# Mutations in a minibinder against a SPOR domain

The site poses a mixed chemical problem: helices bearing positively charged arginines lie next to strands with exposed backbone and nonpolar side chains. A binder must accommodate charge, hydrogen bonding and hydrophobic surface together. The target is a SPOR domain-containing protein from a Cytophagales bacterium, possibly one domain of it. All structures and outcomes here are computed predictions, and no binding was measured.

Target sequence: MPTTTGYEYQRGGHPFELRTGHHVVVAVFATYEGAERYTARLNYNGYPAAKFGYLSVREQYYVYISYSADDVGQARTERDRVRRINRDQFSKAWVLSVVDRE

Starting binder, 75 residues: SDEMFSPEEMEDLALLDEAQEDIEEAFRNGNLSEEEMERYARIIKRNRKLFEENFLPSFSEEERRVYEALMALVQ

Predicted structure:
């Protein structure tokens, strides 16, 4: 591990593990099934690019509507856009950044 | 539903996200007043568990040191 922080993300071999990068998160679930159902609902209701992924260090599933591999500013712009367009559902969207600390 | 965060916790996460962004911009541009820095530090301290669990893990060692210095500004 090249990093020395105390809260390092260690990517595991989980098949749905979140990629490194910046995710505009709209919900977090304890179970695969909860995240899957919520994501499917988003896909059906106007957000076909919505996905979910597993964060191994937290053992939780994060549902996101946008992803940027290396530009947090792009993710923040998209966060602001979806908050504005769908305030009832996404007023509390936030950006989760995942890094690879090997 | 087995959502991990209450509506209030989701609101706090959104606030912490904005605070982090504002602090980063202020350090880059040198525009954040001492009063604003203290306000953001208090927001983070009030929600410390959520911040440490969801934002801090992505910090580099240098970003972590900036965070620790910022937390020292508020009693």
């Amino acid at each position: 591990m090249p990093t020395t922080t105390g809260y390092e993300y260690q990517r595991g071999g989980h098949p749905f593990e979140l990629r490194t990068g910046h995710h505009v998160v709209v919900a977090v679930f304890a179970t695969y099934e909860g995240a899957e159902r919520y994501t499917a609902r988003l896909n059906y209701n106007g957000y076909p690019a919505a996905k979910f992924g597993y964060l191994s260090v937290r053992e939780q599933y994060y549902v996101y509507i946008s992803y940027s591999a290396d530009d947090v500013g792009q993710a923040r712009t998209e966060r602001d856009r979806v908050r504005r367009i769908n305030r009832d559902q996404f007023s509390k969207a936030w950006v989760l950044s995942v890094v690879d600390r090997e | 539903s087995d959502e991990m965060f209450s509506p209030e916790e989701m609101e706090d996460l959104a606030l912490l996200d904005e605070a982090q962004e504002d602090i980063e911009e202020a350090f880059r541009n040198g525009n954040l007043s001492e009063e604003e820095m203290e306000r953001y530090a208090r927001i983070i301290k009030r929600n410390r568990k959520l911040f440490e669990e969801n934002f801090l893990p992505s910090f580099s060692e240098e970003e972590r040191r900036v965070y620790e210095a910022l937390m020292a500004l508020v009693q």

Each trial mutates the binder and is compared with the current lead, initially the starting design.

## Trial 1: Glu21→Asp

Glu21, in the binder's first helix, rests against target Arg76 and forms a salt bridge with Arg79. Shortening it gives a large predicted loss, with no reliable placement of the binder. Aspartate keeps the charge but may lack the reach.

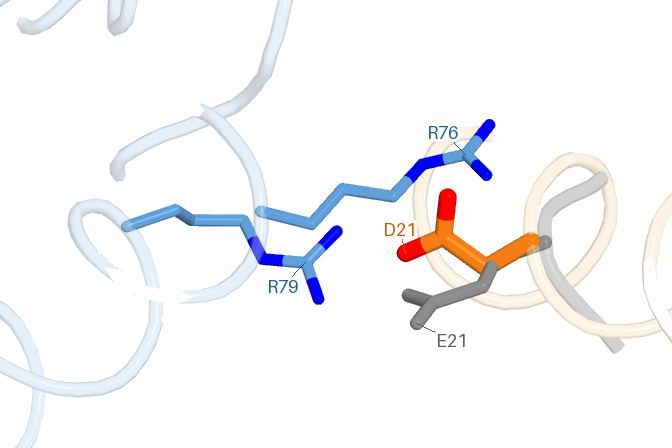
Glu21→Asp overlaid on the earlier pose near target Arg76 and Arg79, with the old side chain gray, the new one orange and target residues blue. Dashes in these pictures mark polar contacts in a single prediction; only those that persist from model to model count as bonds in the text.

## Trial 2: Leu13→Phe + Gln20→Met

In the first helix, Leu13 contacts target Trp94 and Gln20 grazes target Arg76. The predicted loss is large, and the binding mode becomes uncertain. Phenylalanine may crowd the tryptophan, though either mutation could be responsible.

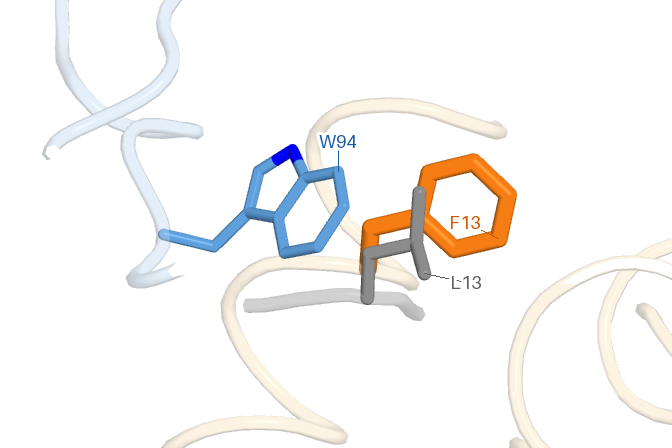
Leu13→Phe beside target Trp94.

## Trial 3: Leu13→Met + Asp17→Tyr

Leu13 lies against target Trp94. Nearby Asp17 pairs with target Arg79 and Arg83, touches Trp94 and Val95, and hydrogen-bonds to the Val95 backbone. A large predicted loss follows, without a dependable pose. Replacing this well-connected carboxylate with a bulky neutral ring is a plausible cause, but it is not tested alone.

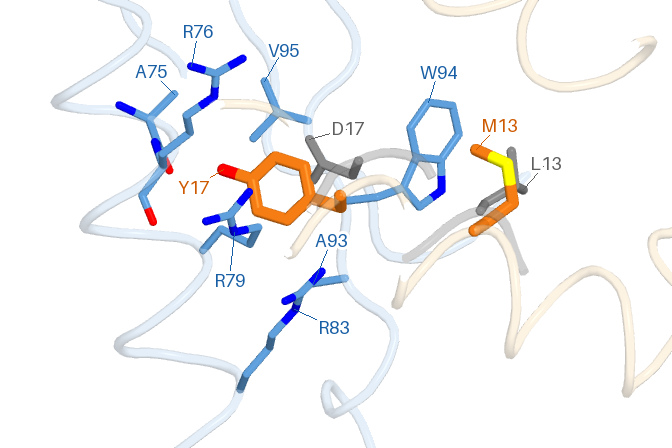
Leu13→Met + Asp17→Tyr overlaid on the earlier pose near target Arg79, Arg83, Trp94 and Val95.

## Trial 4: Phe55→Tyr + Glu61→Gln

Phe55, in the third helix, meets target Trp94, while Glu61, in the fourth, has no lasting target contact. The pair brings a large predicted loss and cannot be positioned with confidence. The added hydroxyl may suit its nonpolar surroundings poorly, although Gln61 could also contribute.

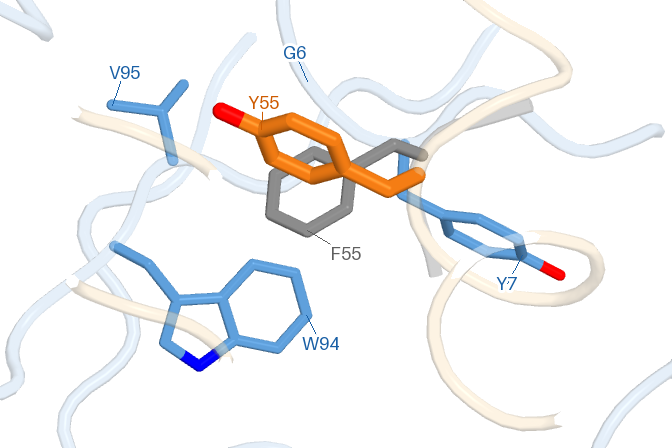
Phe55→Tyr near target Tyr7, Trp94 and Val95.

## Trial 5: Met4→Val

Met4, in the N-terminal loop, makes a backbone hydrogen bond with target Val28 and contacts Val28, Phe29, Ala30 and Gln60. Valine yields a large predicted gain and becomes the current lead. The partners are unchanged, so contacts alone do not explain the result. A β-branched side chain may favor the extended backbone that pairs with the target strand.

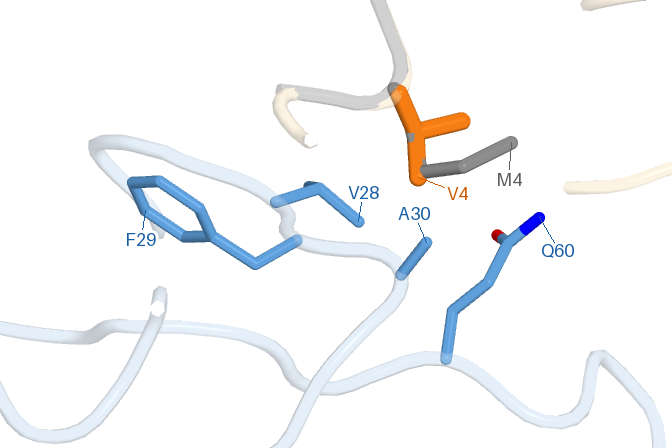
Met4→Val among target Val28, Phe29, Ala30 and Gln60.

## Trial 6: Leu13→Met + Asn54→Asp

Both residues contact target Trp94, and Asn54, in the third helix, also hydrogen-bonds to target Tyr62. The result is a large predicted loss. Met13 stays on Trp94, whereas Asp54 keeps the Tyr62 bond but trades Trp94 for Leu96. Binder Ser58 leaves target Ser97 and Val99, although Asp17 gains a salt bridge with Arg83. A charge beside nonpolar residues may displace the third helix, but Met13 cannot be excluded.

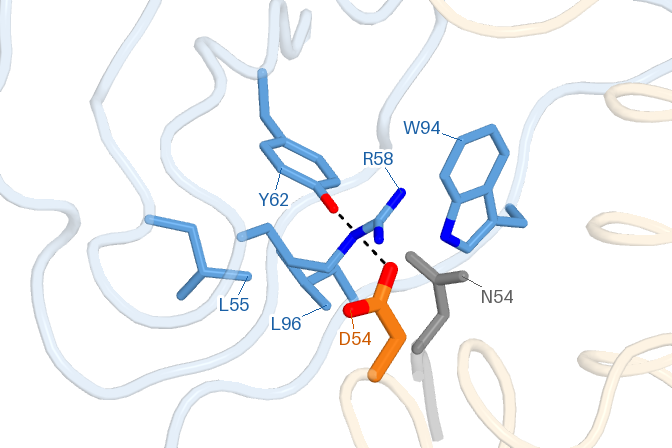
Asn54→Asp near target Tyr62, Trp94 and Leu96.

## Trial 7: Asp2→Glu + Gln20→Arg

Asp2 pairs its backbone with target Ala30 and hydrogen-bonds to Thr31, while Gln20 only brushes target Arg76. This combination gives a predicted gain, and both mutations are carried forward. Glu2 keeps only the backbone bond, and Arg20 puts a positive charge near Arg76. Neither change explains the gain, and their effects cannot be separated.

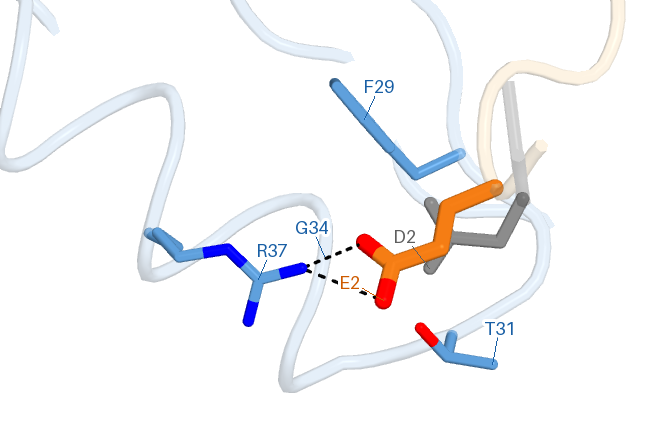
Asp2→Glu near target Phe29, Thr31 and Arg37.

## Trial 8: Glu3→Ser + Phe59→Tyr

Glu3 leans on target Phe29, and loop residue Phe59 has no persistent contact in the current lead. The prediction is essentially unchanged, so neither mutation is kept. Ser3 skims Val28 and Phe29, and Tyr59 stays unengaged. Binder Glu2 loses its Ala30 bond while Arg20 gains one to the target's Val95 backbone, possibly offsetting it.

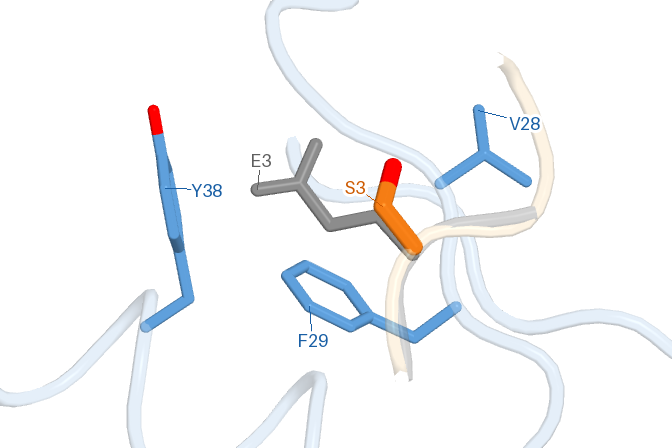
Glu3→Ser beside target Val28, Phe29 and Tyr38.

## Trial 9: Glu24→Arg + Ser58→Ile

Glu24, in the first helix, forms a salt bridge with target Arg76. Ser58, in the third, touches target Ser97 and Val99. Together the mutations cause a large predicted loss. Arg24 has no stable partner, Ile58 retains only Ser97, and Glu2 loses its backbone bond. Reversing the charge opposite Arg76 is a likely contributor, though isoleucine may share the cost.

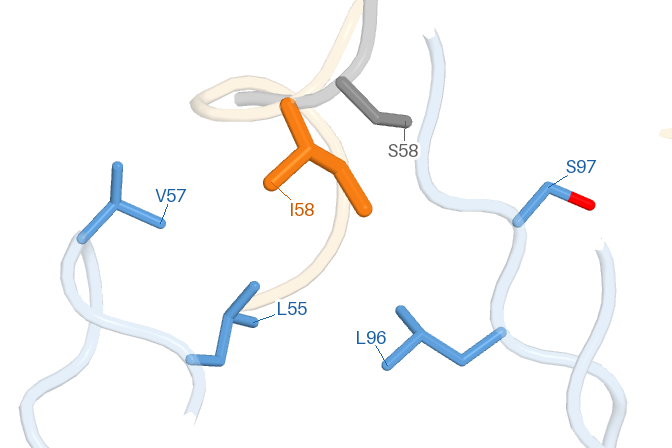
Ser58→Ile near target Leu96 and Ser97, with the old binder overlaid on the new pose.

## Trial 10: Glu53→Arg

Glu53, in the third helix, lies along target Arg58 and forms a salt bridge with it. Charge reversal produces no clear predicted change and is not retained. Arg53 still touches Arg58, and binder Phe59 gains a backbone hydrogen bond to target Arg101. The salt bridge appears dispensable, perhaps because water screens it.

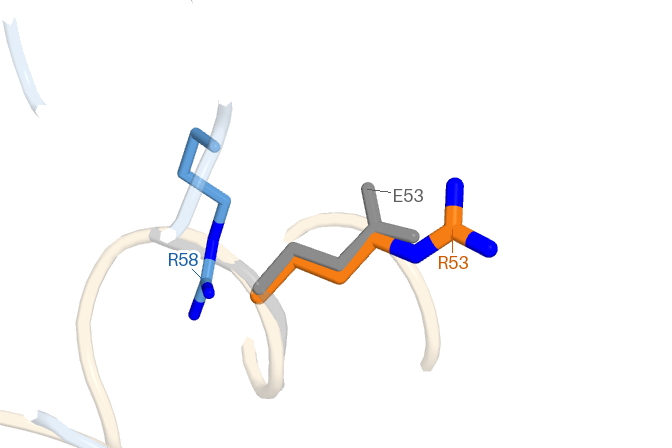
Glu53→Arg beside target Arg58.

## Trial 11: Ala14→Leu + Glu18→Asp

In the first helix, Ala14 touches target Lys92 and Glu18 pairs with target Arg83. The variant shows a predicted loss. Leu14 now reaches Arg83 as well, and both Asp18 and Asp17 pair with that arginine. However, binder Met10 leaves Trp94 and Glu2 loses its Ala30 bond. The bulkier leucine may shift the helix, but this trial cannot separate the mutations.

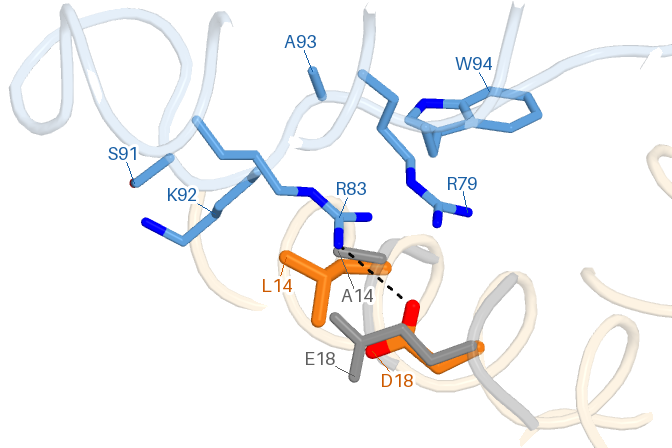
Ala14→Leu + Glu18→Asp near target Arg79, Arg83, Lys92 and Trp94.

## Trial 12: Glu3→Ile + Val4→Ser

Glu3 contacts target Phe29, and Val4 sits against Val28, Phe29, Ala30 and Gln60. A predicted loss results. Ile3 keeps Phe29, while Ser4 preserves the Val28 backbone bond and adds hydrogen bonds to Gln60 and the Ala30 backbone. These may not repay the loss of valine's nonpolar, branched shape, although Ile3 could also matter.

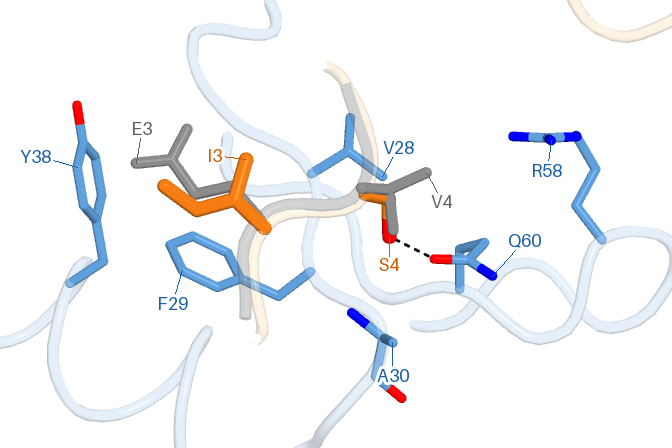
Glu3→Ile + Val4→Ser near target Val28, Phe29, Ala30 and Gln60.

## Trial 13: Glu18→Asp + Asp22→Glu

Glu18 pairs with target Arg83, while Asp22, further along the helix, makes no regular target contact. A predicted gain makes this pair part of the current lead. Asp18 now bridges both Arg79 and Arg83, suggesting that the shorter acid fits between them. Glu22 remains free of the target but could help by stabilizing the helix.

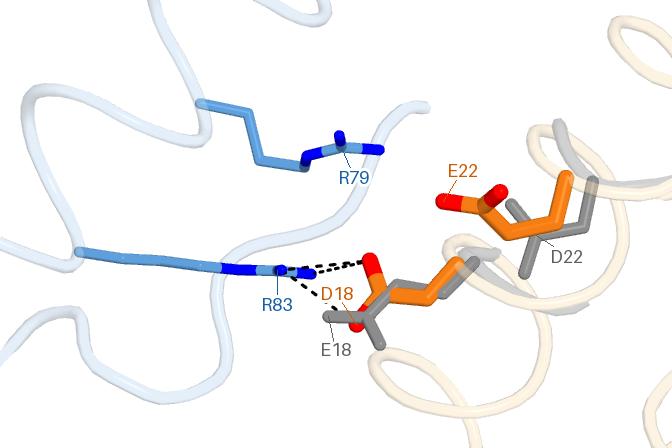
Glu18→Asp + Asp22→Glu with target Arg79 and Arg83.

## Trial 14: Glu3→Phe

Glu3 rests on target Phe29. Phenylalanine leaves the prediction about level and is not adopted. The ring also reaches target Ala27 and Tyr38, yet this extra contact brings no evident benefit, suggesting a permissive position.

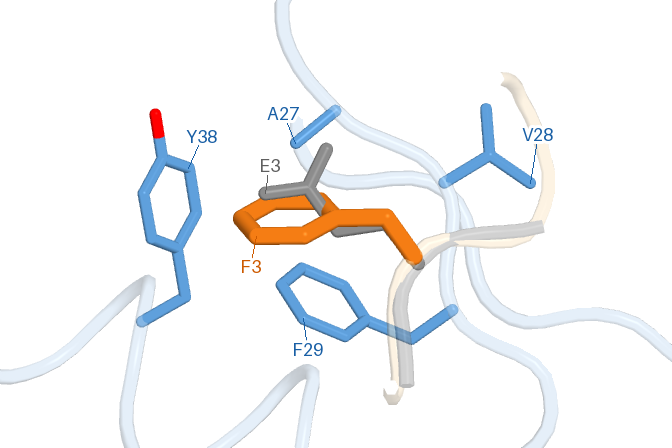
Glu3→Phe among target Ala27, Phe29 and Tyr38.

## Trial 15: Pro7→Glu

Pro7, early in the first helix, hydrogen-bonds through its backbone to target Lys92. Neither a gain nor a loss is predicted, and proline stays. Glu7 contacts Lys92 and forms a salt bridge, which may simply substitute for the earlier bond.

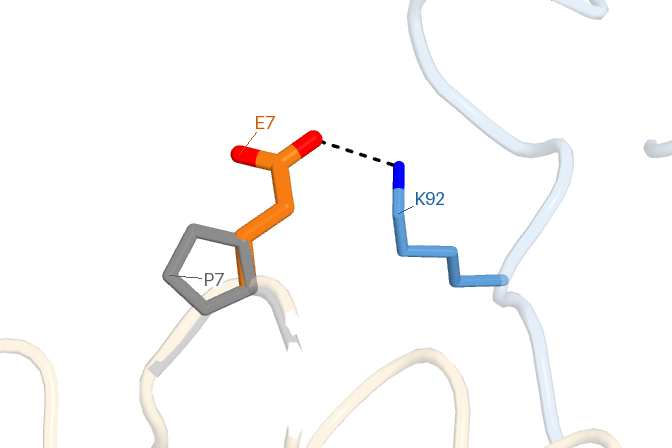
Pro7→Glu beside target Lys92.

## Trial 16: Glu21→Tyr

Glu21 contacts target Arg76 and pairs with Arg79. Tyrosine leads to a predicted loss. It keeps the Arg76 contact but cannot form the salt bridge, and a new backbone bond from binder Pro57 to target Arg101 does not compensate. Together with the aspartate trial, this suggests that position 21 needs both length and negative charge.

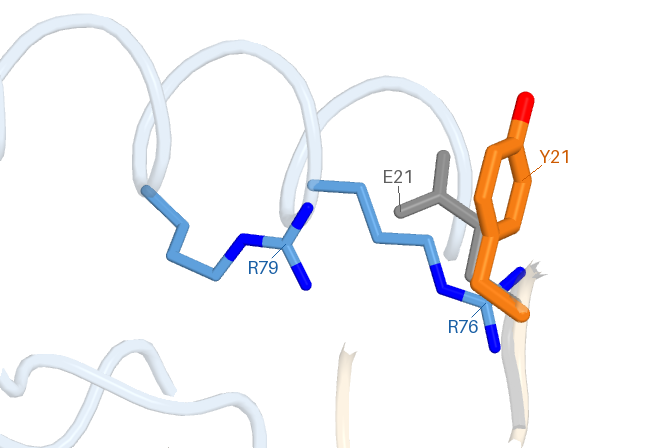
Glu21→Tyr near target Arg76 and Arg79.

## Trial 17: Ala14→Leu

Ala14 lies against target Lys92. On its own, leucine causes a large predicted loss. It again reaches Arg83, while binder Met10 leaves Trp94 and Asp18 loses Arg79, outweighing new links from Asp17 to Arg83 and Asn54 to Tyr62. Leucine probably keeps the helix from seating closely, which also implicates it in trial 11.

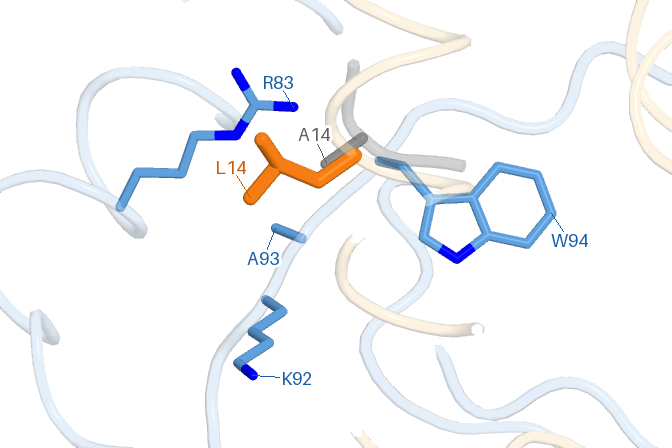
Ala14→Leu near target Arg83, Lys92 and Trp94.

## Trial 18: Pro57→Met

Pro57, in the third helix, has only glancing contact with target Val99. The predicted effect is neutral, and the current lead stands. Met57 reaches target Leu55 and binder Asn54 bonds to Tyr62, but these contacts appear to add little.

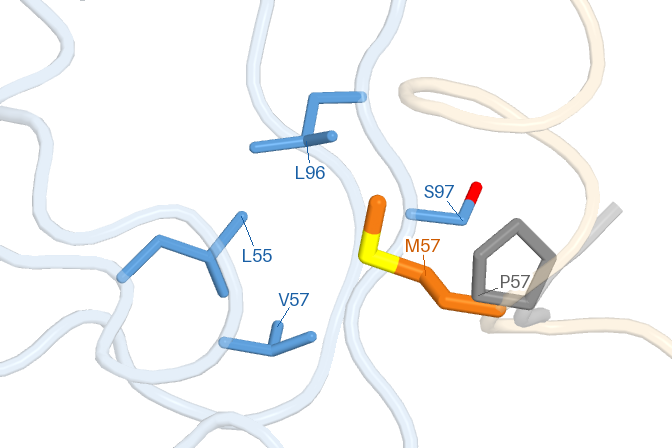
Pro57→Met near target Leu55, Leu96 and Ser97.

## The final design

The best design comes from trial 13 and carries Asp2→Glu + Met4→Val + Glu18→Asp + Gln20→Arg + Asp22→Glu. It shows a large predicted gain over the start, with a confidently modelled interface.

Final binder: SEEVFSPEEMEDLALLDDAREEIEEAFRNGNLSEEEMERYARIIKRNRKLFEENFLPSFSEEERRVYEALMALVQ

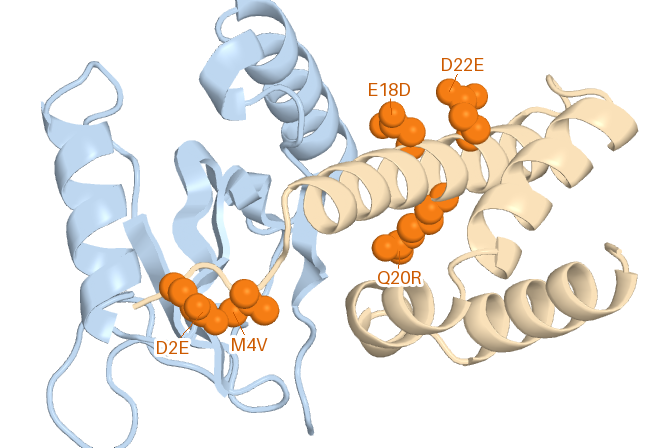
The final complex, with the target pale blue, the binder pale orange and side chains that differ from the start as orange spheres.

## What the target wants from a binder

The predictions favor acids on the first helix facing target Arg76, Arg79 and Arg83. Length matters: glutamate suits binder position 21, while aspartate at 18 spans Arg79 and Arg83. Asp17 and Glu24 appear worth keeping, though each is changed only in a paired trial.

At the target's strand edge, the predictions favor valine at binder position 4, its backbone bonded to Val28. Around target Trp94, the best design retains Met10, Leu13, Phe55 and the neutral Asn54, with small Ala14 against Lys92.

The clearest changes to avoid are leucine at position 14 and a shorter or uncharged residue at 21. Paired trials also caution against replacing Leu13, Asn54 or Phe55. Binder positions 3, 7, 53 and 57 tolerate substitution, but added contacts there bring no predicted gain.